# Substitutions in a minibinder against a DUF433 domain-containing protein

The target is a DUF433 domain-containing protein from the Bacteroidota/Chlorobiota group.

Target sequence: MIAVKEFITIDQDILFGKPVFKGTRVPVESLIDHLENGITLDEFLEDFPSVKKEQAIAILEIANTILMSSNIEKLYEAVA

Starting sequence of the 85-residue minibinder: MSRKKKAEIIQKFYDVIKVFGKDNGPSGGNPEIRDLMKEILDIQSKEDEKFLKRARELSNLIIADKKSSKELKKAAKDLLKAVNQ

Structure prediction before any mutation:
């Protein structure tokens, strides 16, 4: 099981409670948004150096684990 | 705008949020400023012009706000300078 708290902080005093990479003020969703827009992981890390590569990889692994959970089967089989 | 310049501006925007939160807590402070910060936080990375426009508006709103702390106004001025370069 991936320990989410090792990599993410959720604190109402940090960016209104948006999940951030632990030890930073950079939202986790910023990584996904940048990747979706053609920014490589390495470029993202250069632009936001407070984020460590292992944190970014861990977030991607967490996202994949959630996607591969039993919930994806339910979503795929849902008709509406 | 270059990726490096954009990242700088984004970090200065996060600094503004940090100071605002330190001054006011999670639900306090000028609601117009808080709402604009939340709006900017949701702008997609491909929408550079919208981000810059809203960041400039936020900076000016804070600078004009009599209740904003000196530290918050300094962070807003740093953001405005970066946006205007």

All structures described here are computed models of the binder with its target, and the binding outcomes are predictions drawn from them, not measurements.

## Step 1: Gln11Asp

Were the binder to take on Gln11Asp, the predicted result would be a large improvement in binding. In helix 1, Gln11 rests against target Phe48, whereas Asp11 forms a salt bridge and a backbone hydrogen bond with target Arg25. Binder Tyr14 replaces binder Lys18 in packing against that arginine, and binder Ser45 trades some hydrogen bonding for packing. The new charge pair probably drives the gain, and the variant becomes the baseline.

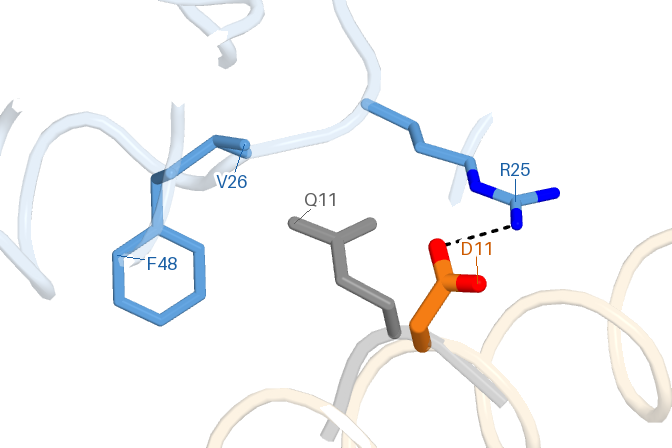
Gln11Asp with target Arg25, Val26 and Phe48, showing the old side chain in gray, the new one in orange and target residues in blue. Each close-up shows one of several predicted models, with close polar atoms joined by dashes; a bond that most other predictions lack is treated as absent in the text.

## Step 2: Arg3Lys

Scoring of Arg3Lys places its predicted binding far below the baseline. Arg3, early in helix 1, lies against target Ile39 and forms salt bridges with target Glu43, Glu46 and Asp47. The lysine variant cannot be positioned reliably on the target. Lysine keeps the charge, so this acidic cluster may require arginine's broad guanidinium group, which can span neighboring carboxylates. Arg3 stays.

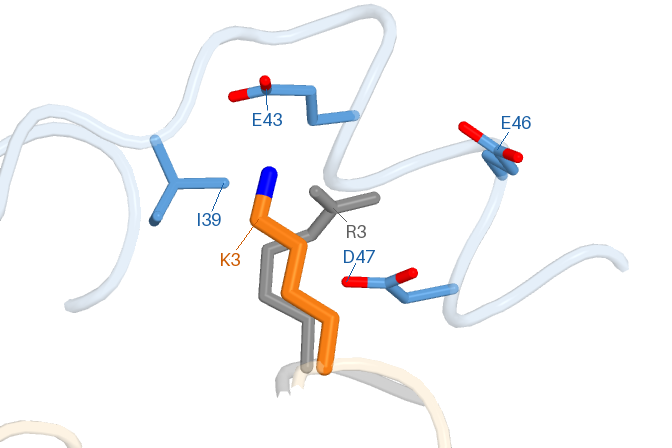
Arg3Lys, superimposed on the baseline pose, with target Ile39, Glu43, Glu46 and Asp47.

## Step 3: Leu41Tyr

The expected effect of Leu41Tyr on affinity is strongly detrimental. Leu41, in helix 2, sits against target Leu15, Phe16 and Lys18. No dependable complex emerges with tyrosine, so its contacts are unknown. A rigid, hydroxyl-bearing ring may be too large for a space that suits leucine. The baseline is unchanged.

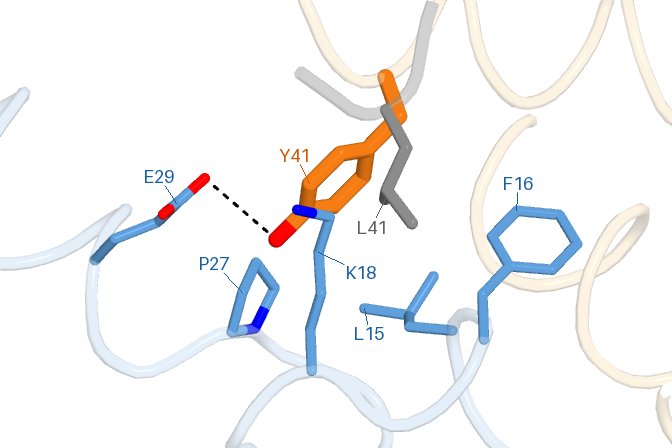
Leu41Tyr with target Leu15, Phe16, Lys18, Pro27 and Glu29.

## Step 4: Gly21Ile

With Gly21Ile, predicted binding goes up. Gly21, in helix 1, makes no lasting contact with the target, while isoleucine reaches target Asp13 and Phe16. Binder Phe20 also settles against Phe16, although binder Lys4 loses a salt bridge with target Glu46. Better burial of the target's aromatic ring plausibly outweighs that loss. Ile21 is carried forward.

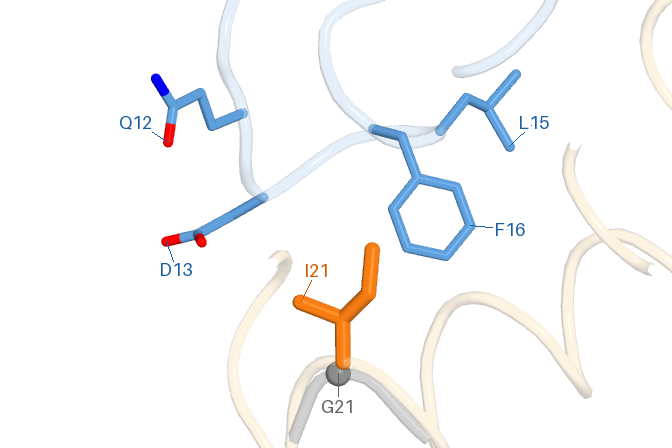
Gly21Ile with target Gln12, Asp13, Leu15 and Phe16.

## Step 5: Asp11Glu and Lys46Glu

Were the binder to adopt both Asp11Glu and Lys46Glu, a loss of binding would be expected. Glu11 retains the salt bridge and backbone hydrogen bond with target Arg25. In the loop after helix 2, Lys46 only grazes target Asn37, whereas Glu46 packs against it and forms a hydrogen bond. These contacts do not explain the decline, and neither substitution can be blamed alone. Both are set aside.

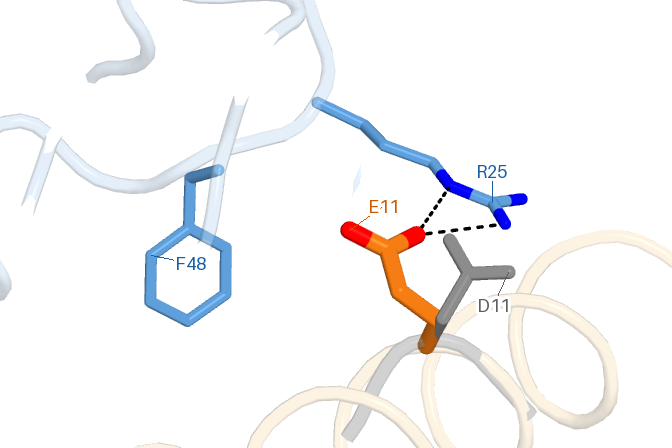
Asp11Glu with target Arg25 and Phe48.

## Step 6: Phe20Ile

The prediction for Phe20Ile places it far below the baseline. Phe20, in helix 1, packs against target Phe16, which isoleucine scarcely reaches. The shorter, branched side chain probably cannot replace the broad contact between aromatic rings, even though it is also hydrophobic. Phe20 is retained.

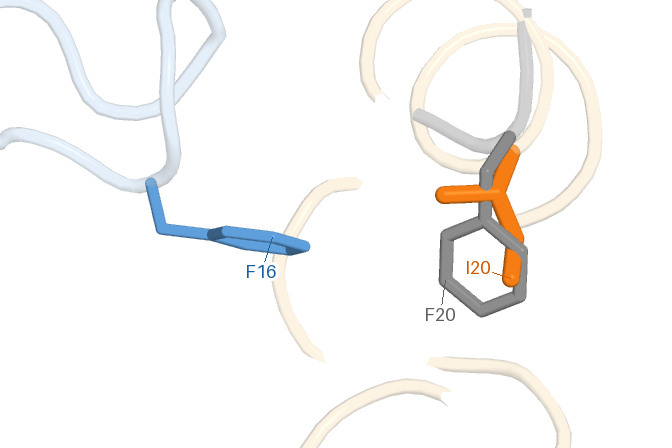
Phe20Ile with target Phe16.

## Step 7: Met37Arg

The modeled effect of Met37Arg on affinity is severely detrimental. Met37 lays its flexible, nonpolar side chain against target Phe16 from helix 2. The arginine variant yields no trustworthy binding geometry. A likely reason is the cost of bringing a charge into the hydrophobic packing around that ring. Met37 stays.

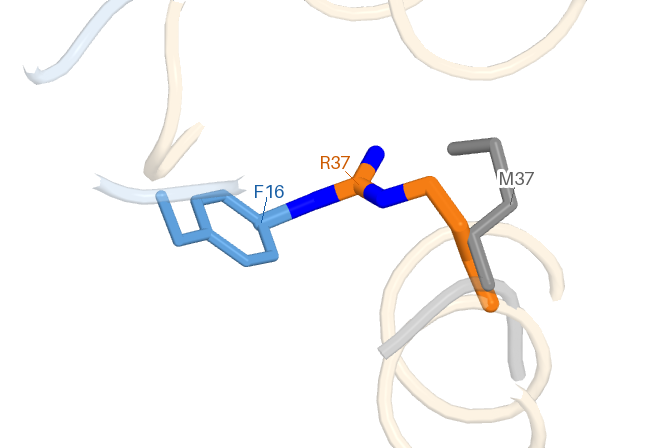
Met37Arg with target Phe16.

## Step 8: Asp15Gln

With Asp15Gln, computed binding goes down. Asp15, one turn along helix 1 from Asp11, forms a salt bridge with target Arg25. Neutral glutamine offers only a hydrogen bond, and binder Lys18 now brings its positive charge close to the same arginine. Both changes suggest that Arg25 is best met by an acidic surface. The baseline keeps Asp15.

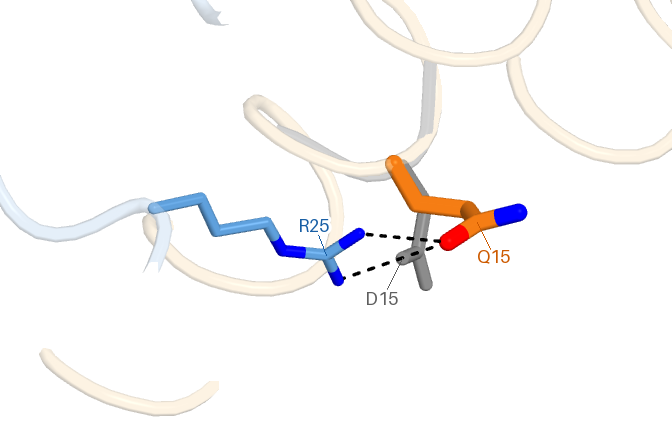
Asp15Gln with target Arg25.

## Step 9: Arg3Lys in the Ile21 background

Were the current baseline to take on Arg3Lys, the predicted result would be a large loss of binding. This time the contacts can be read. Lys3 only brushes target Ile39 and Asp47, and arginine's salt bridges with target Glu43, Glu46 and Asp47 are gone. Binder Ile10 also loses its packing against target Phe48. This supports the inference that positive charge alone is insufficient here, and Arg3 again stays.

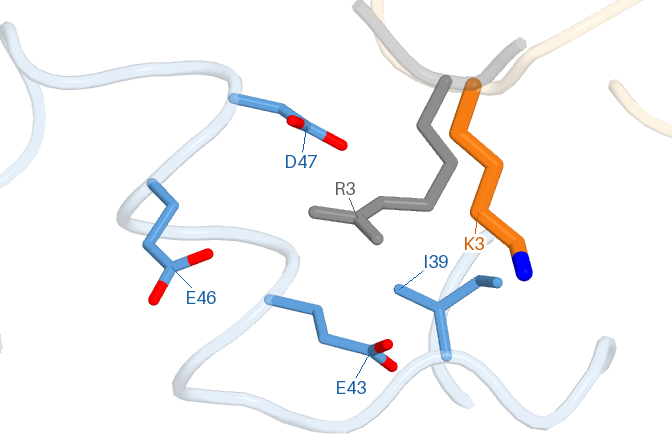
Arg3Lys with target Ile39, Glu43, Glu46 and Asp47.

## Step 10: Ile21His and Leu41Phe

Scoring of Ile21His together with Leu41Phe puts predicted binding far below the baseline. Beforehand, Ile21 contacts target Asp13 and Phe16, and Leu41 contacts target Leu15 and Lys18. The placement of the variant is too uncertain to interpret. The result echoes the poor showing of tyrosine at position 41, but the more polar histidine at 21 could also be responsible. Neither substitution is kept.

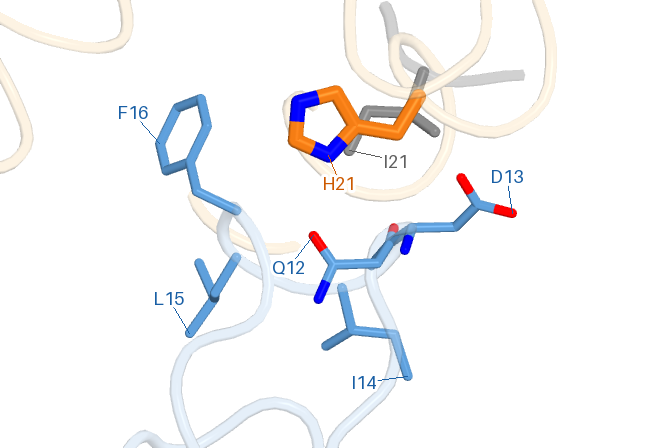
Ile21His with target Gln12, Asp13, Ile14, Leu15 and Phe16.

## Step 11: Tyr14Trp

The predicted effect of Tyr14Trp on affinity is strongly detrimental. Tyr14, in helix 1, lies against target Leu15, Arg25 and Pro27. Tryptophan keeps these partners and adds target Val26 and Phe48, so the contacts do not account for the loss. The larger ring may strain the fit despite touching more of the target. Tyr14 remains.

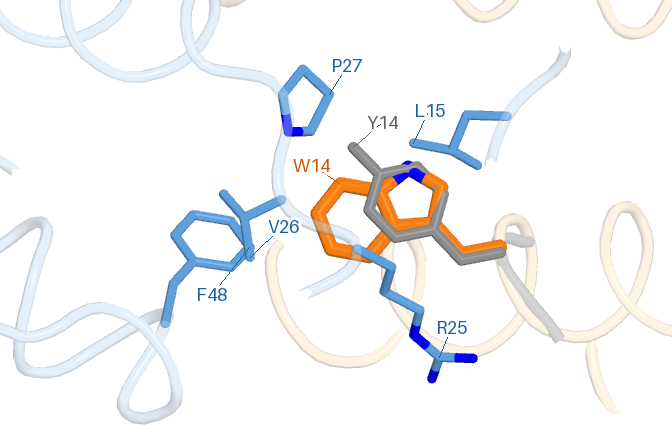
Tyr14Trp with target Leu15, Arg25, Val26, Pro27 and Phe48.

## Step 12: Lys18Asp and Ser45Asp

With Lys18Asp and Ser45Asp together, predicted binding goes up. In helix 1, binder Lys18 has only marginal contact with target Arg25, whereas Asp18 forms a salt bridge with it.

In this baseline, the binder's loop residue Ser45 hydrogen-bonds to target Asp33 and Asn37 and rests on His34. Asp45 packs against target Ser30, Asp33 and His34, with a hydrogen bond to Ser30 and a backbone hydrogen bond to Asn37, although it sits near the like charge of Asp33. The added attraction to Arg25 and the rearranged loop contacts may both help, but their contributions cannot be separated. Both substitutions enter the baseline.

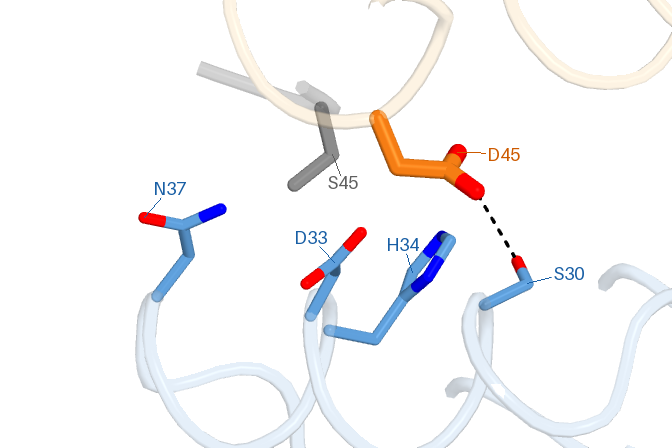
Ser45Asp with target Ser30, Asp33, His34 and Asn37.

## Step 13: Arg34Tyr

Were the binder to take on Arg34Tyr, essentially no change in binding would be expected. Arg34, in helix 2, packs against target Phe16, and tyrosine does likewise. The position appears to supply surface for the ring to rest on, with little dependence on charge. The baseline keeps Arg34.

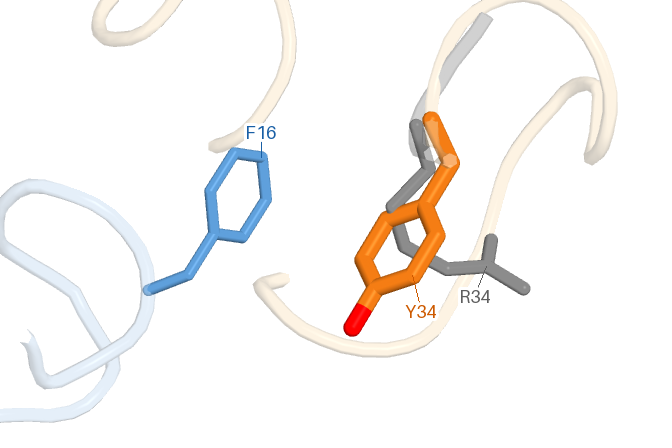
Arg34Tyr with target Phe16.

## Step 14: Arg34Lys

The prediction for Arg34Lys places it about level with the baseline. Lysine preserves the contact with target Phe16, presumably through its methylene groups. The exchange that is costly at position 3 thus seems tolerated where arginine serves mainly for packing. It is not carried forward.

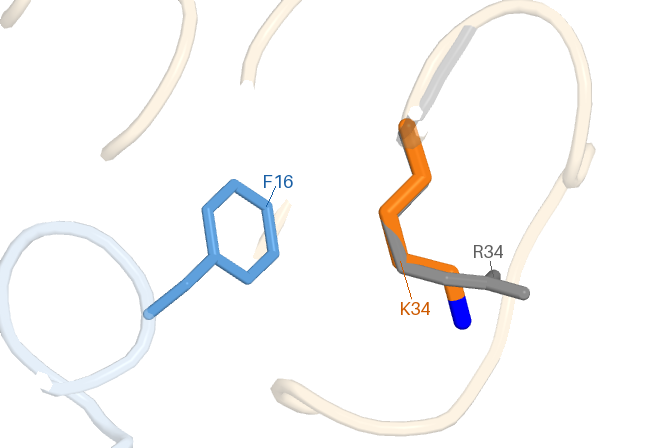
Arg34Lys with target Phe16.

## Step 15: Asp45Tyr

The computed effect of Asp45Tyr on affinity is detrimental. Tyrosine keeps the hydrogen bond to target Ser30 and the packing against Ser30, Asp33 and His34, and it also reaches target Phe48. However, the backbone hydrogen bond to target Asn37 disappears and binder Ile10 loses its hold on Phe48. Binder Lys46 gives up its salt bridge with target Glu29 and its packing against Asp33. The bulky ring seems to gain contact at its neighbors' expense, and Asp45 stays.

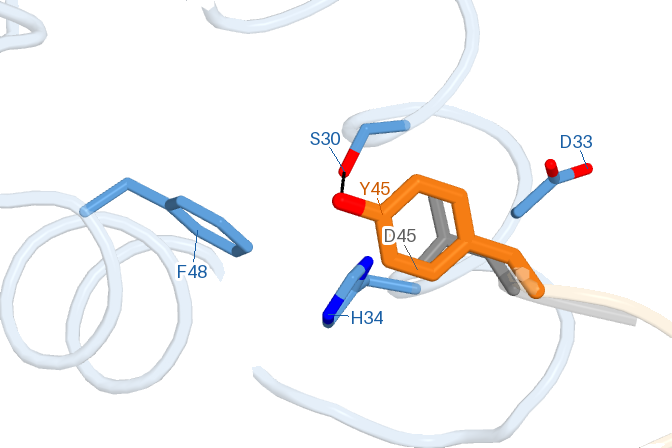
Asp45Tyr with target Ser30, Asp33, His34 and Phe48.

## Step 16: Ile17Val

With Ile17Val, predicted binding stays about where it is. Either side chain packs from helix 1 against target Leu15 and Phe16, and in the variant binder Ala7 also meets target Asp47. Isoleucine's extra carbon appears dispensable while a branched, nonpolar residue remains. The baseline retains Ile17.

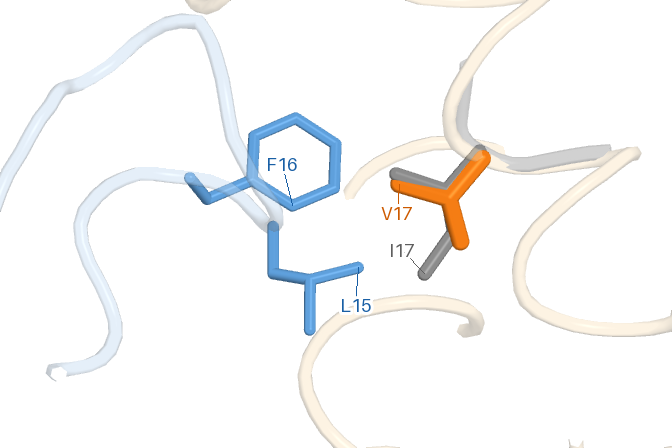
Ile17Val with target Leu15 and Phe16.

## Step 17: Phe20Tyr and Ala75Arg

Were the binder to adopt Phe20Tyr and Ala75Arg, modeled binding would be roughly unchanged. Tyr20 rests against target Phe16 as phenylalanine does, and position 75, in helix 4, has no persistent target contact with either side chain. Set beside Phe20Ile, this suggests that position 20 needs an aromatic ring, although tyrosine is not tested alone. Neither substitution is kept.

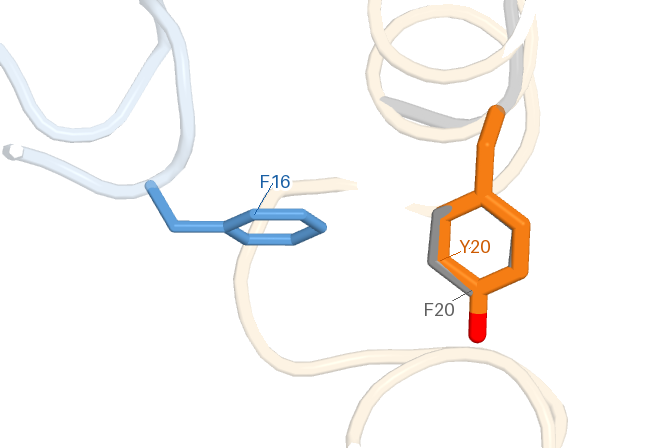
Phe20Tyr with target Phe16.

## Step 18: Asp45Pro

Scoring of Asp45Pro places its predicted binding below the baseline. Proline still packs against target Asp33 and His34 but lacks the hydrogen bonds to Ser30 and Asn37. Binder Lys46 shifts from target Glu29 and Asp33 toward Asn37, and binder Asp42 comes near the like charge of Glu29. Farther away, binder Arg3 loses contact with target Ile39, while binder Ala7 gains contact with target Asp47.

Tyrosine and proline both remove the charge beside Asp33 yet fare worse, perhaps because aspartate supports a loop arrangement that also positions Lys46. Asp45 is retained.

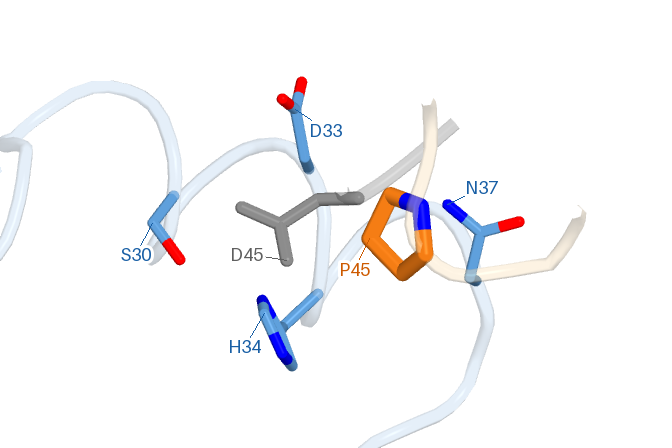
Asp45Pro with target Ser30, Asp33, His34 and Asn37.

## Final design: Gln11Asp, Lys18Asp, Gly21Ile and Ser45Asp

The best design in the series is the baseline set in step 12. It is predicted to bind far better than the starting sequence, and its interface is modeled with confidence.

Final sequence: MSRKKKAEIIDKFYDVIDVFIKDNGPSGGNPEIRDLMKEILDIQDKEDEKFLKRARELSNLIIADKKSSKELKKAAKDLLKAVNQ

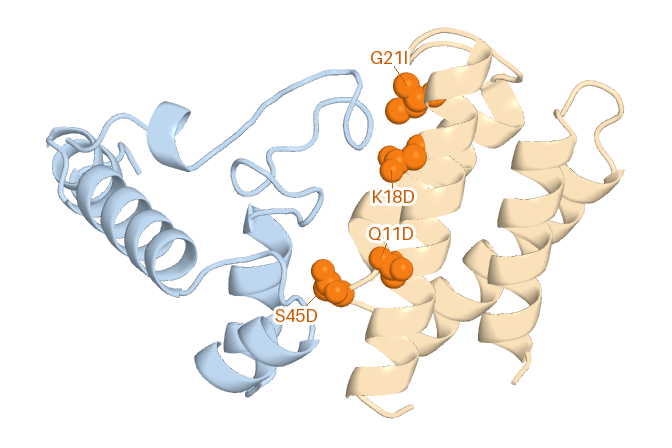
The whole final complex, with the target in pale blue, the binder in pale orange and the side chains that differ from the start as orange spheres.

## What the predictions favor against this target

The predictions favor matched charges along binder helix 1. Arginine at position 3 engages target Glu43, Glu46 and Asp47, while aspartates at 11, 15 and 18 gather around target Arg25. Single substitutions support Asp11 and Asp15, whereas Asp18 is assessed only alongside Asp45.

Around target Leu15 and Phe16, the models prefer close, largely nonpolar packing. The binder supplies tyrosine at 14, isoleucine or valine at 17, an aromatic ring at 20, isoleucine at 21, methionine at 37 and leucine at 41. Position 34 accepts arginine, lysine or tyrosine. In the binder loop, the preferred Asp45 hydrogen-bonds with target Ser30 and Asn37, while Lys46 pairs with target Glu29 and Asp33.

The predictions argue against lysine at binder position 3, glutamine in place of the acid at 15, isoleucine at 20, arginine at 37, and tyrosine or proline at 45. Added bulk is favored at 21, where glycine leaves the target out of reach, but tryptophan at 14 and tyrosine at 41 are best avoided.